Engineer: The target is a DUF1257 domain-containing protein from the Terrabacteria group.

Target sequence: MSHFTRVRTTLTDTATLAAALRELGFAEVEVHDTAQALHGHRGDVRPETAEVIVRRQHLGIASNDLGFARREDGSYEAIVSEFDRRKYGEAWMKKLLSTYGYLTAVAFAEQHGFAIATDEVETEGTRRLTLRRTVV

Starting nanobody: DVQLVESGGGLVQPGGSLRLSCAASESISIYAPRAWYRQGPGEQRELVAVILIPNYELYADSVKGRFTISRDNAKNMVYLLMSNLRPEDTAVYYCNRGRDAPWGQGTQVTVSS

Here is the predicted structure of the unmutated complex.
Amino acid sequence: MSHFTRVRTTLTDTATLAAALRELGFAEVEVHDTAQALHGHRGDVRPETAEVIVRRQHLGIASNDLGFARREDGSYEAIVSEFDRRKYGEAWMKKLLSTYGYLTAVAFAEQHGFAIATDEVETEGTRRLTLRRTVV
Amino acid sequence: DVQLVESGGGLVQPGGSLRLSCAASESISIYAPRAWYRQGPGEQRELVAVILIPNYELYADSVKGRFTISRDNAKNMVYLLMSNLRPEDTAVYYCNRGRDAPWGQGTQVTVSS
């Protein structure tokens, strides 16, 4: 019997989440307006649902689907196969959050007519970006 | 709607420091960006700093290394710590949730010898 673990995240924007997953190497990312059922490693339909899904054929031979389900507070929680918890554990989640944050910062900067000039990581994990006005 | 009130401005000598505060009338989502802008005499309002979640801080190049944005979510507060102030930092400073939200009255910072 395959199981899922739920991991809370700070991810909120669907398009940015999907783009971050693609940057991490998942070429096939499903985005749904209405949550869809996840599939287990045998192709079985599971009761767990998600709006953002990476299907198991893109994850590994014995994997369940990887899902991101929207919570009531507007954040996503990750729904991760118990069999994949090492691969999609804390280190991978930090990489996802870092990628997501950078894409968010780029989008914000572009909305204000800026480009990212420098990108620095502080000792506490804070990321500091410098903005440069885009020439007309 | 949430109201944002700026405070902490004043007159300071070049090289001095100030901390600006931005109080919100009610809780704001931790996922919403919080930003400081400034408008100098005869200038357009410009972005100074933004704090994003998770812990992304964006700074205009002109204030890099001198200004630090921070937030205290329990108090619904956002701060701008300004150090090594220069005459060109003289402006009315505004906090906002993004470009299209209503503006407050701002807080005047004057850097003069």
């Amino acid at each position: 019997m395959s199981h899922f673990t739920r991991v809370r995240t700070t991810l909120t924007d669907t398009a940015t989440l999907a783009a971050a997953l693609r940057e991490l190497g998942f070429a096939e990312v499903e985005v749904h307006d209405t949550a869809q059922a996840l599939h287990g490693h045998r192709g079985d339909v599971r009761p767990e649902t998600a709006e953002v899904i990476v299907r198991r054929q893109h994850l590994g031979i014995a994997s369940n689907d990887l899902g991101f389900a929207r919570r009531e507070d507007g954040s996503y929680e990750a729904i991760v196969s118990e069999f994949d918890r090492r691969k999609y554990g804390e280190a991978w989640m930090k990489k996802l959050l870092s990628t997501y944050g950078y894409l968010t910062a780029v989008a914000f900067a572009e909305q204000h007519g800026f480009a990212i000039a420098t990108d620095e990581v502080e000792t506490e994990g804070t990321r500091r970006l410098t903005l440069r006005r885009t020439v007309v | 709607d949430v109201q944002l009130v700026e405070s902490g401005g004043g007159l300071v000598q070049p090289g001095g420091s100030l901390r600006l505060s931005c109080a919100a009338s009610e809780s704001i989502s931790i996922y919403a960006p919080r930003a400081w802008y400034r408008q100098g005499p005869g200038e357009q309002r410009e972005l100074v700093a933004v704090i994003l979640i998770p812990n992304y801080e964006l700074y205009a190049d002109s204030v890099k290394g001198r200004f630090t944005i921070s937030r205290d979510n329990a108090k619904n507060m956002v701060y701008l710590l300004m150090s090594n102030l220069r005459p060109e930092d003289t402006a009315v400073y505004y906090c906002n949730r993004g470009r299209d939200a209503p503006w407050g009255q701002g807080t005047q910072v004057t850097v003069s010898s």

Analyst: All structures and binding effects here are computed, not measured.

Engineer: Numbering each chain sequentially, do the nanobody edits L58Y and R99M send binding up, down, or leave it flat?

Analyst: Sharply down, by prediction, so the start remains our reference. In CDR2, L58 rests against the target's A105, L129 and L131, while R99 in CDR3 only grazes target Q111 and H112. The variant has no reliable pose. Tyrosine may crowd the leucine's site, but the two edits aren't separated.

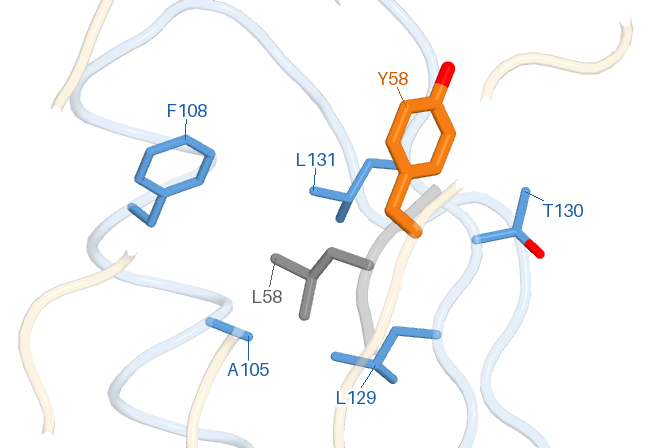
L58Y near target A105, L129 and L131, with the old side chain gray, the new one orange and target residues blue. Each close-up shows one of several predicted models, with close polar atoms joined by dashes; only those that persist from model to model count as bonds in the text.

Engineer: Is Y31F worse at binding than the reference?

Analyst: No, it's predicted to be better, and becomes the reference. Either CDR1 ring lies against the target's T10, T12 and S75, suggesting the hydroxyl is dispensable. Elsewhere, binder I53 gains target Y100, while binder P33 and Y56 lose target F108 and Y102, respectively. These contacts don't clearly explain the gain.

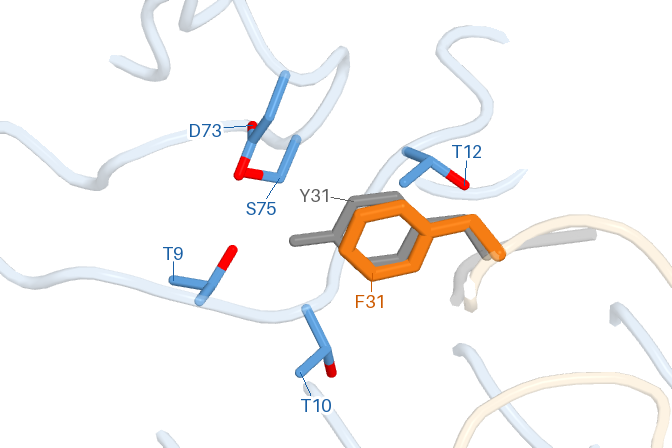
Y31F beside target T10, T12 and S75.

Engineer: Rate N55G as positive, negative, or null for affinity.

Analyst: Negative, as modelled, so N55 stays. This CDR2 position keeps its backbone hydrogen bond to target R127, but binder Y56 loses contact with target L129, and binder D61 loses its salt bridge to target R132. Glycine's flexibility may loosen the loop in this setting.

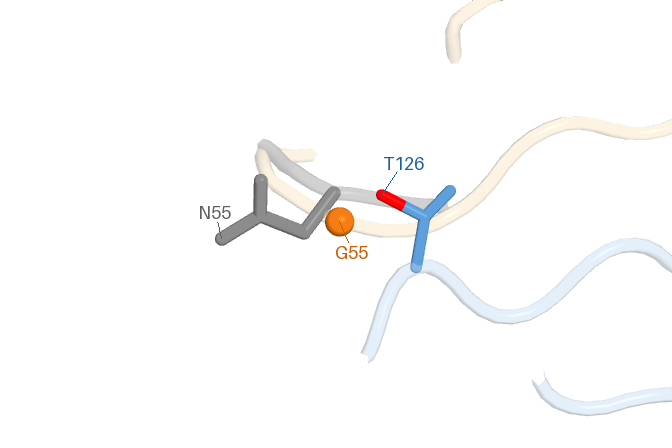
N55G beside target T126.

Engineer: Can I order P54I, Y56F and R99E together without losing binding?

Analyst: No, binding is expected to drop, and the reference stands. In CDR2, F56 keeps ring contacts but lacks the hydroxyl, losing hydrogen bonds to target R127 and the S98 backbone. I54 merely brushes target T10 and L97, where proline made no stable contact, and E99 gives up arginine's contact with target H112. Any of the three could contribute.

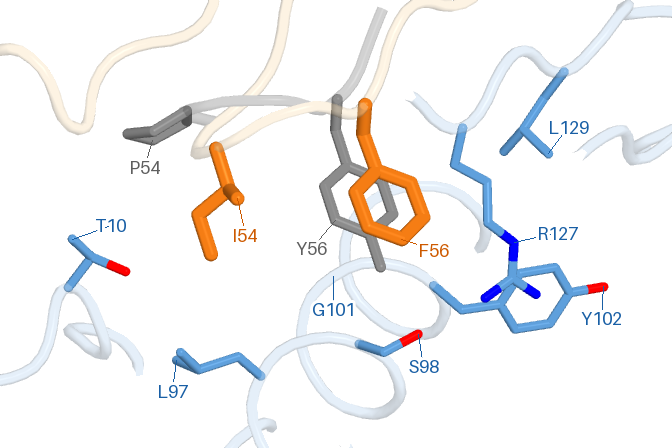
Y56F and P54I with target T10, L97, S98 and R127.

Engineer: Up, down, or flat for N55G with Y56W?

Analyst: Up, in the prediction, and both edits carry forward. W56 loses tyrosine's hydrogen bonds but lies against target S98 and Y102 as well as G101, R127 and L129. G55 keeps its backbone bond. Since N55G alone hurt this same reference, tryptophan earns the credit, probably by better filling the space between the target's helix and strand.

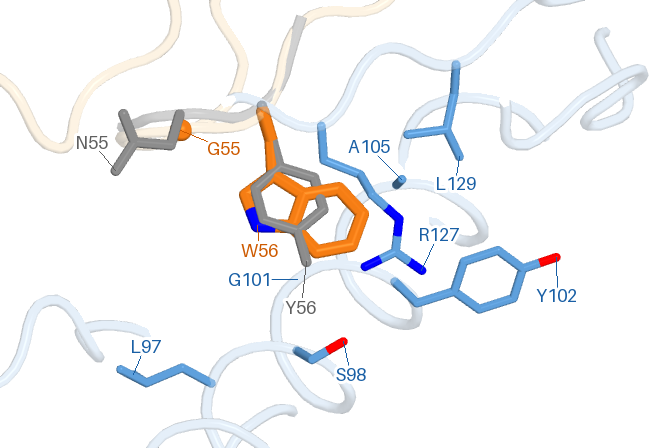
Y56W and N55G with target S98, G101, Y102, R127 and L129.

Engineer: Is the variant with G55Q and E57Q worse than the reference?

Analyst: Yes, its predicted binding is far worse, so neither is kept. Both CDR2 positions retain their backbone bonds, and Q55 adds contact with target T126. But neutral Q57 cannot form glutamate's salt bridge to target R128. That is a plausible cause, although binder I53 and P54 also lose contacts and neither edit is isolated.

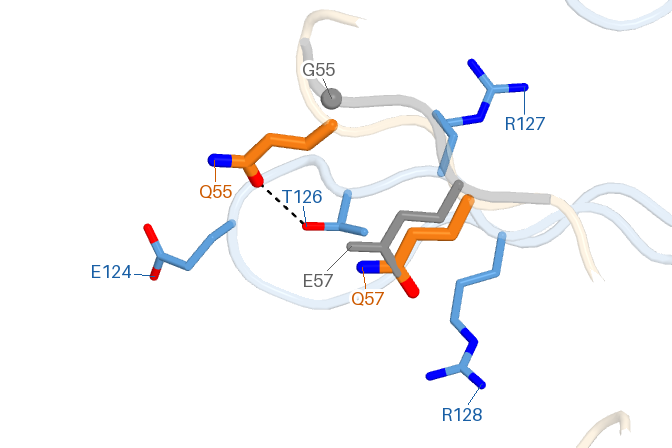
E57Q and G55Q near target T126, R127 and R128.

Engineer: How do you rate I53L, G55R and Y59F together for affinity?

Analyst: Positive, as computed, making this the reference. All three sit in CDR2. R55 reaches where glycine couldn't, hydrogen bonding to the backbone of the target's loop at E124 and G125. L53 retains isoleucine's contacts with target Y100 and T104. F59, like tyrosine, leans on target R128 and pairs its backbone with L129 and L131. Arginine's bonds are the most visible change, but the gain belongs to the trio.

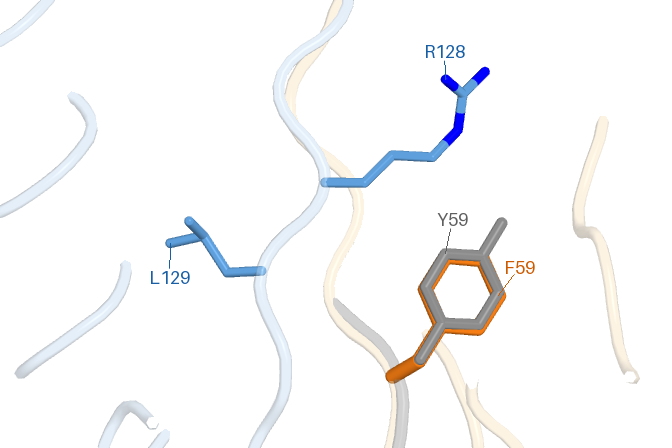
Y59F beside target R128 and L129.

Engineer: Can I order L52V without worrying about binding?

Analyst: No, a large drop is predicted, so L52 stays. This CDR2 leucine covers T104, A105 and F108 on the target's helix. Shorter valine touches target G101 but no longer reaches F108, and neighbouring binder L53 loses both its helix contacts. Leucine's reach seems to help seat this stretch.

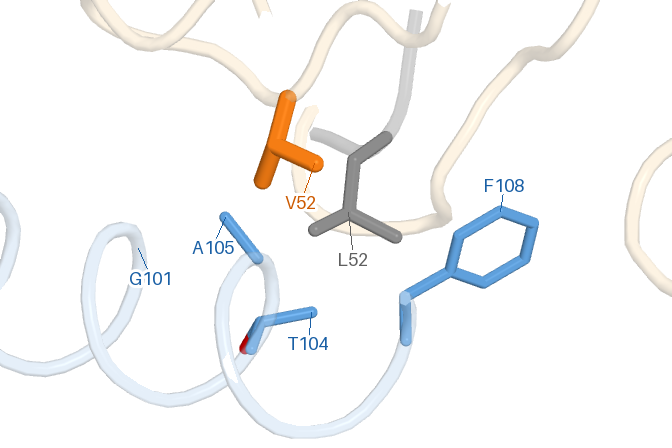
L52V with target G101, T104, A105 and F108.

Engineer: Does L58M move binding up, down, or neither?

Analyst: The prediction is flat, and the reference keeps leucine. Methionine preserves the contacts with target A105, L129 and L131 and adds F108. A flexible hydrophobic chain apparently fits here, though the extra contact brings no clear benefit.

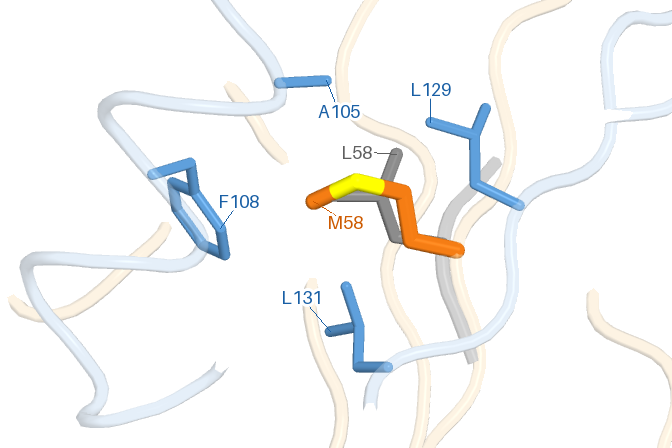
L58M among target A105, F108, L129 and L131.

Engineer: Is L58F with F59L worse than the reference?

Analyst: Yes, far worse in predicted binding, and both are dropped. In the reference, L58 nestles between the target's helix and strand while F59 lies against target R128. No dependable pose emerges for the variant. A rigid ring at 58 may fit poorly, as suspected for tyrosine, but F59L could also matter.

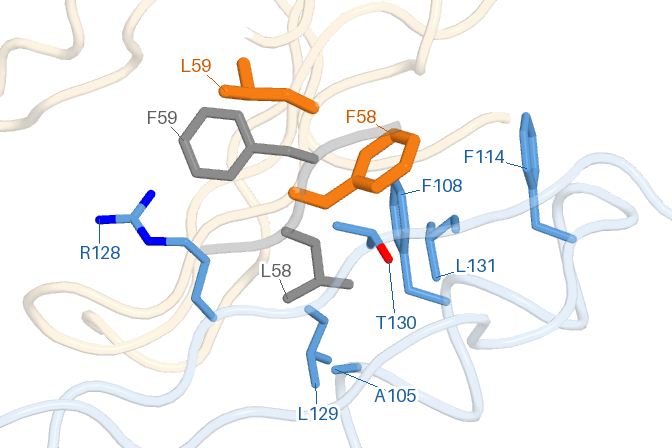
L58F and F59L with target A105, R128, L129 and L131.

Engineer: Positive, negative, or null for L52M with R55Q?

Analyst: Strongly negative for modelled affinity, leaving the reference unchanged. M52 touches the same helix residues as leucine. Q55 keeps the backbone bond to target R127 but loses arginine's hold on E124 and G125, and binder L53 loses target Y100. Either the lost loop bonds or an altered fit at 52 could be responsible.

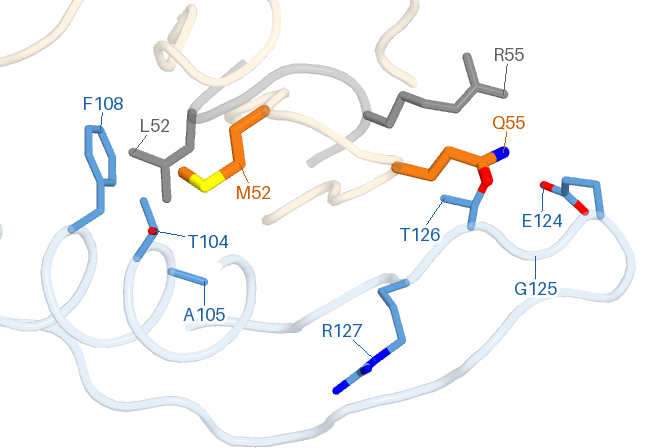
R55Q and L52M with target T104, A105, F108, E124 and G125.

Engineer: Is V50I safe to order, as far as binding goes?

Analyst: No, binding is expected to fall steeply, so valine stays. V50 in CDR2 sits against target F108, and the isoleucine variant cannot be placed with confidence. Isoleucine is only one carbon larger, which suggests very little spare room.

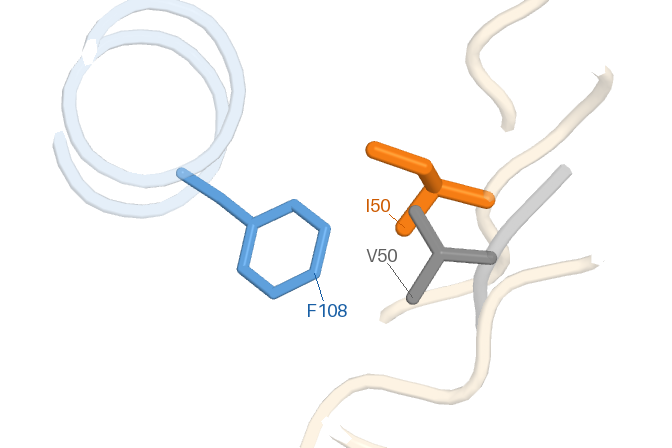
V50I beside target F108.

Engineer: Up, down, or flat for L58W?

Analyst: Far down, by prediction, and it isn't kept. Leucine's contacts with target A105, L129 and L131 give way to an uncertain pose. This edit stands alone, so tryptophan is responsible. With the tyrosine and phenylalanine variants faring similarly and methionine tolerated, the site probably cannot accommodate aromatic bulk.

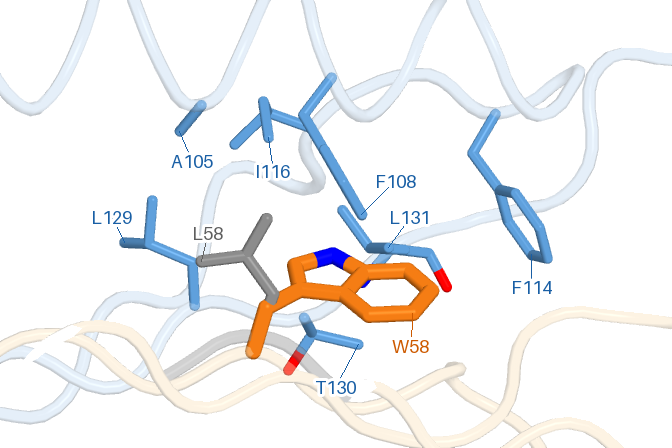
L58W laid onto the earlier design's pose, near target A105, F108, L129 and L131.

Engineer: Is R55K worse at binding than the reference?

Analyst: No, they're predicted to be comparable, and R55 stays. Lysine still touches target G125 and keeps the backbone bond to R127, but lacks the hydrogen bonds to E124 and G125. Those bonds therefore look dispensable. A long, positively charged side chain may be enough.

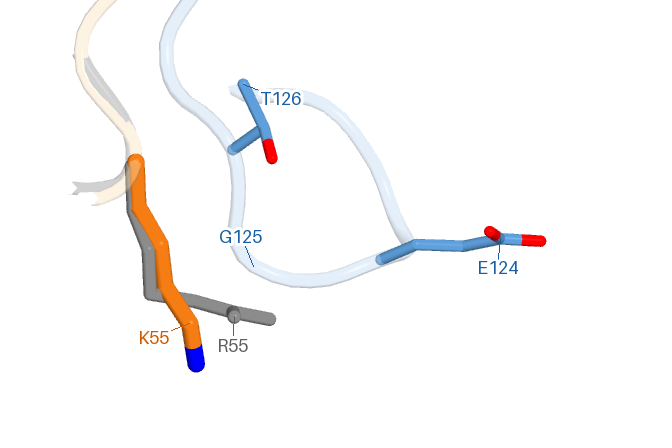
R55K near target E124, G125 and T126.

Engineer: Rate the combination of L53P, R55G and W56F for affinity.

Analyst: Strongly negative, as computed, so none carries forward. P53 only skims target G101, where leucine met Y100 and T104. G55 keeps its backbone bond but lets go of the target's loop. F56 touches the same residues as tryptophan with a smaller ring. Reduced contact surface may explain the loss, but each edit's share is unknown.

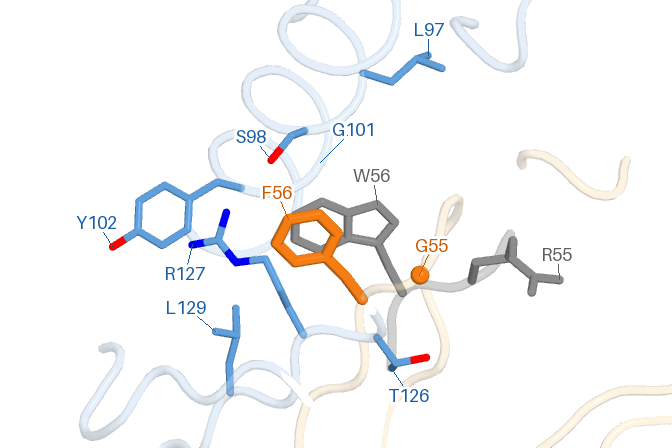
W56F and R55G with target S98, G101, Y102, R127 and L129.

Engineer: Which design is best overall?

Analyst: The one carrying Y31F, I53L, N55R, Y56W and Y59F. It is predicted to bind far better than the start, with a confidently modelled interface.

Final sequence: DVQLVESGGGLVQPGGSLRLSCAASESISIFAPRAWYRQGPGEQRELVAVILLPRWELFADSVKGRFTISRDNAKNMVYLLMSNLRPEDTAVYYCNRGRDAPWGQGTQVTVSS

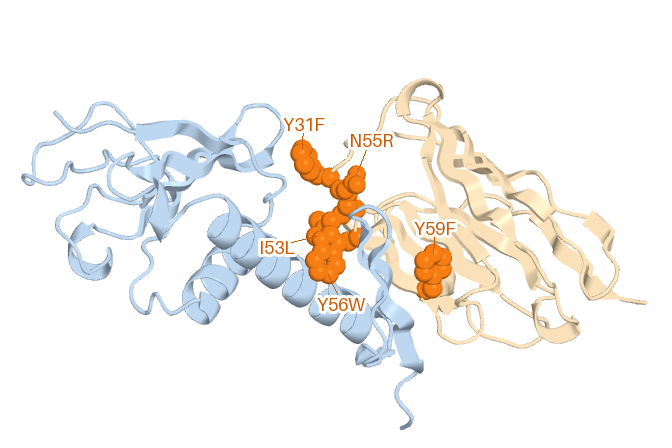
The final complex, with the target pale blue, the binder pale orange and side chains that differ from the start as orange spheres.

Engineer: What does this target want from a binder?

Analyst: The predictions favor backbone pairing of binder positions 55, 57, 59 and 61 with the target's strand at R127, L129 and L131, flanked by salt bridges from binder E57, D61 and E46 to target R128, R132 and R133, respectively. The target's helix takes closely fitted aliphatic side chains at binder V50, L52, L53 and L58, with methionine tolerated at 58, while framework Y37 and L47 cover target H112.

On the binder, they also favor phenylalanine at 31, tryptophan at 56, and arginine or lysine at 55. They argue against aromatic rings at 58, isoleucine at 50 and valine at 52. Less certainly, because those edits come in combinations, they disfavor neutralizing E57 or putting proline at 53.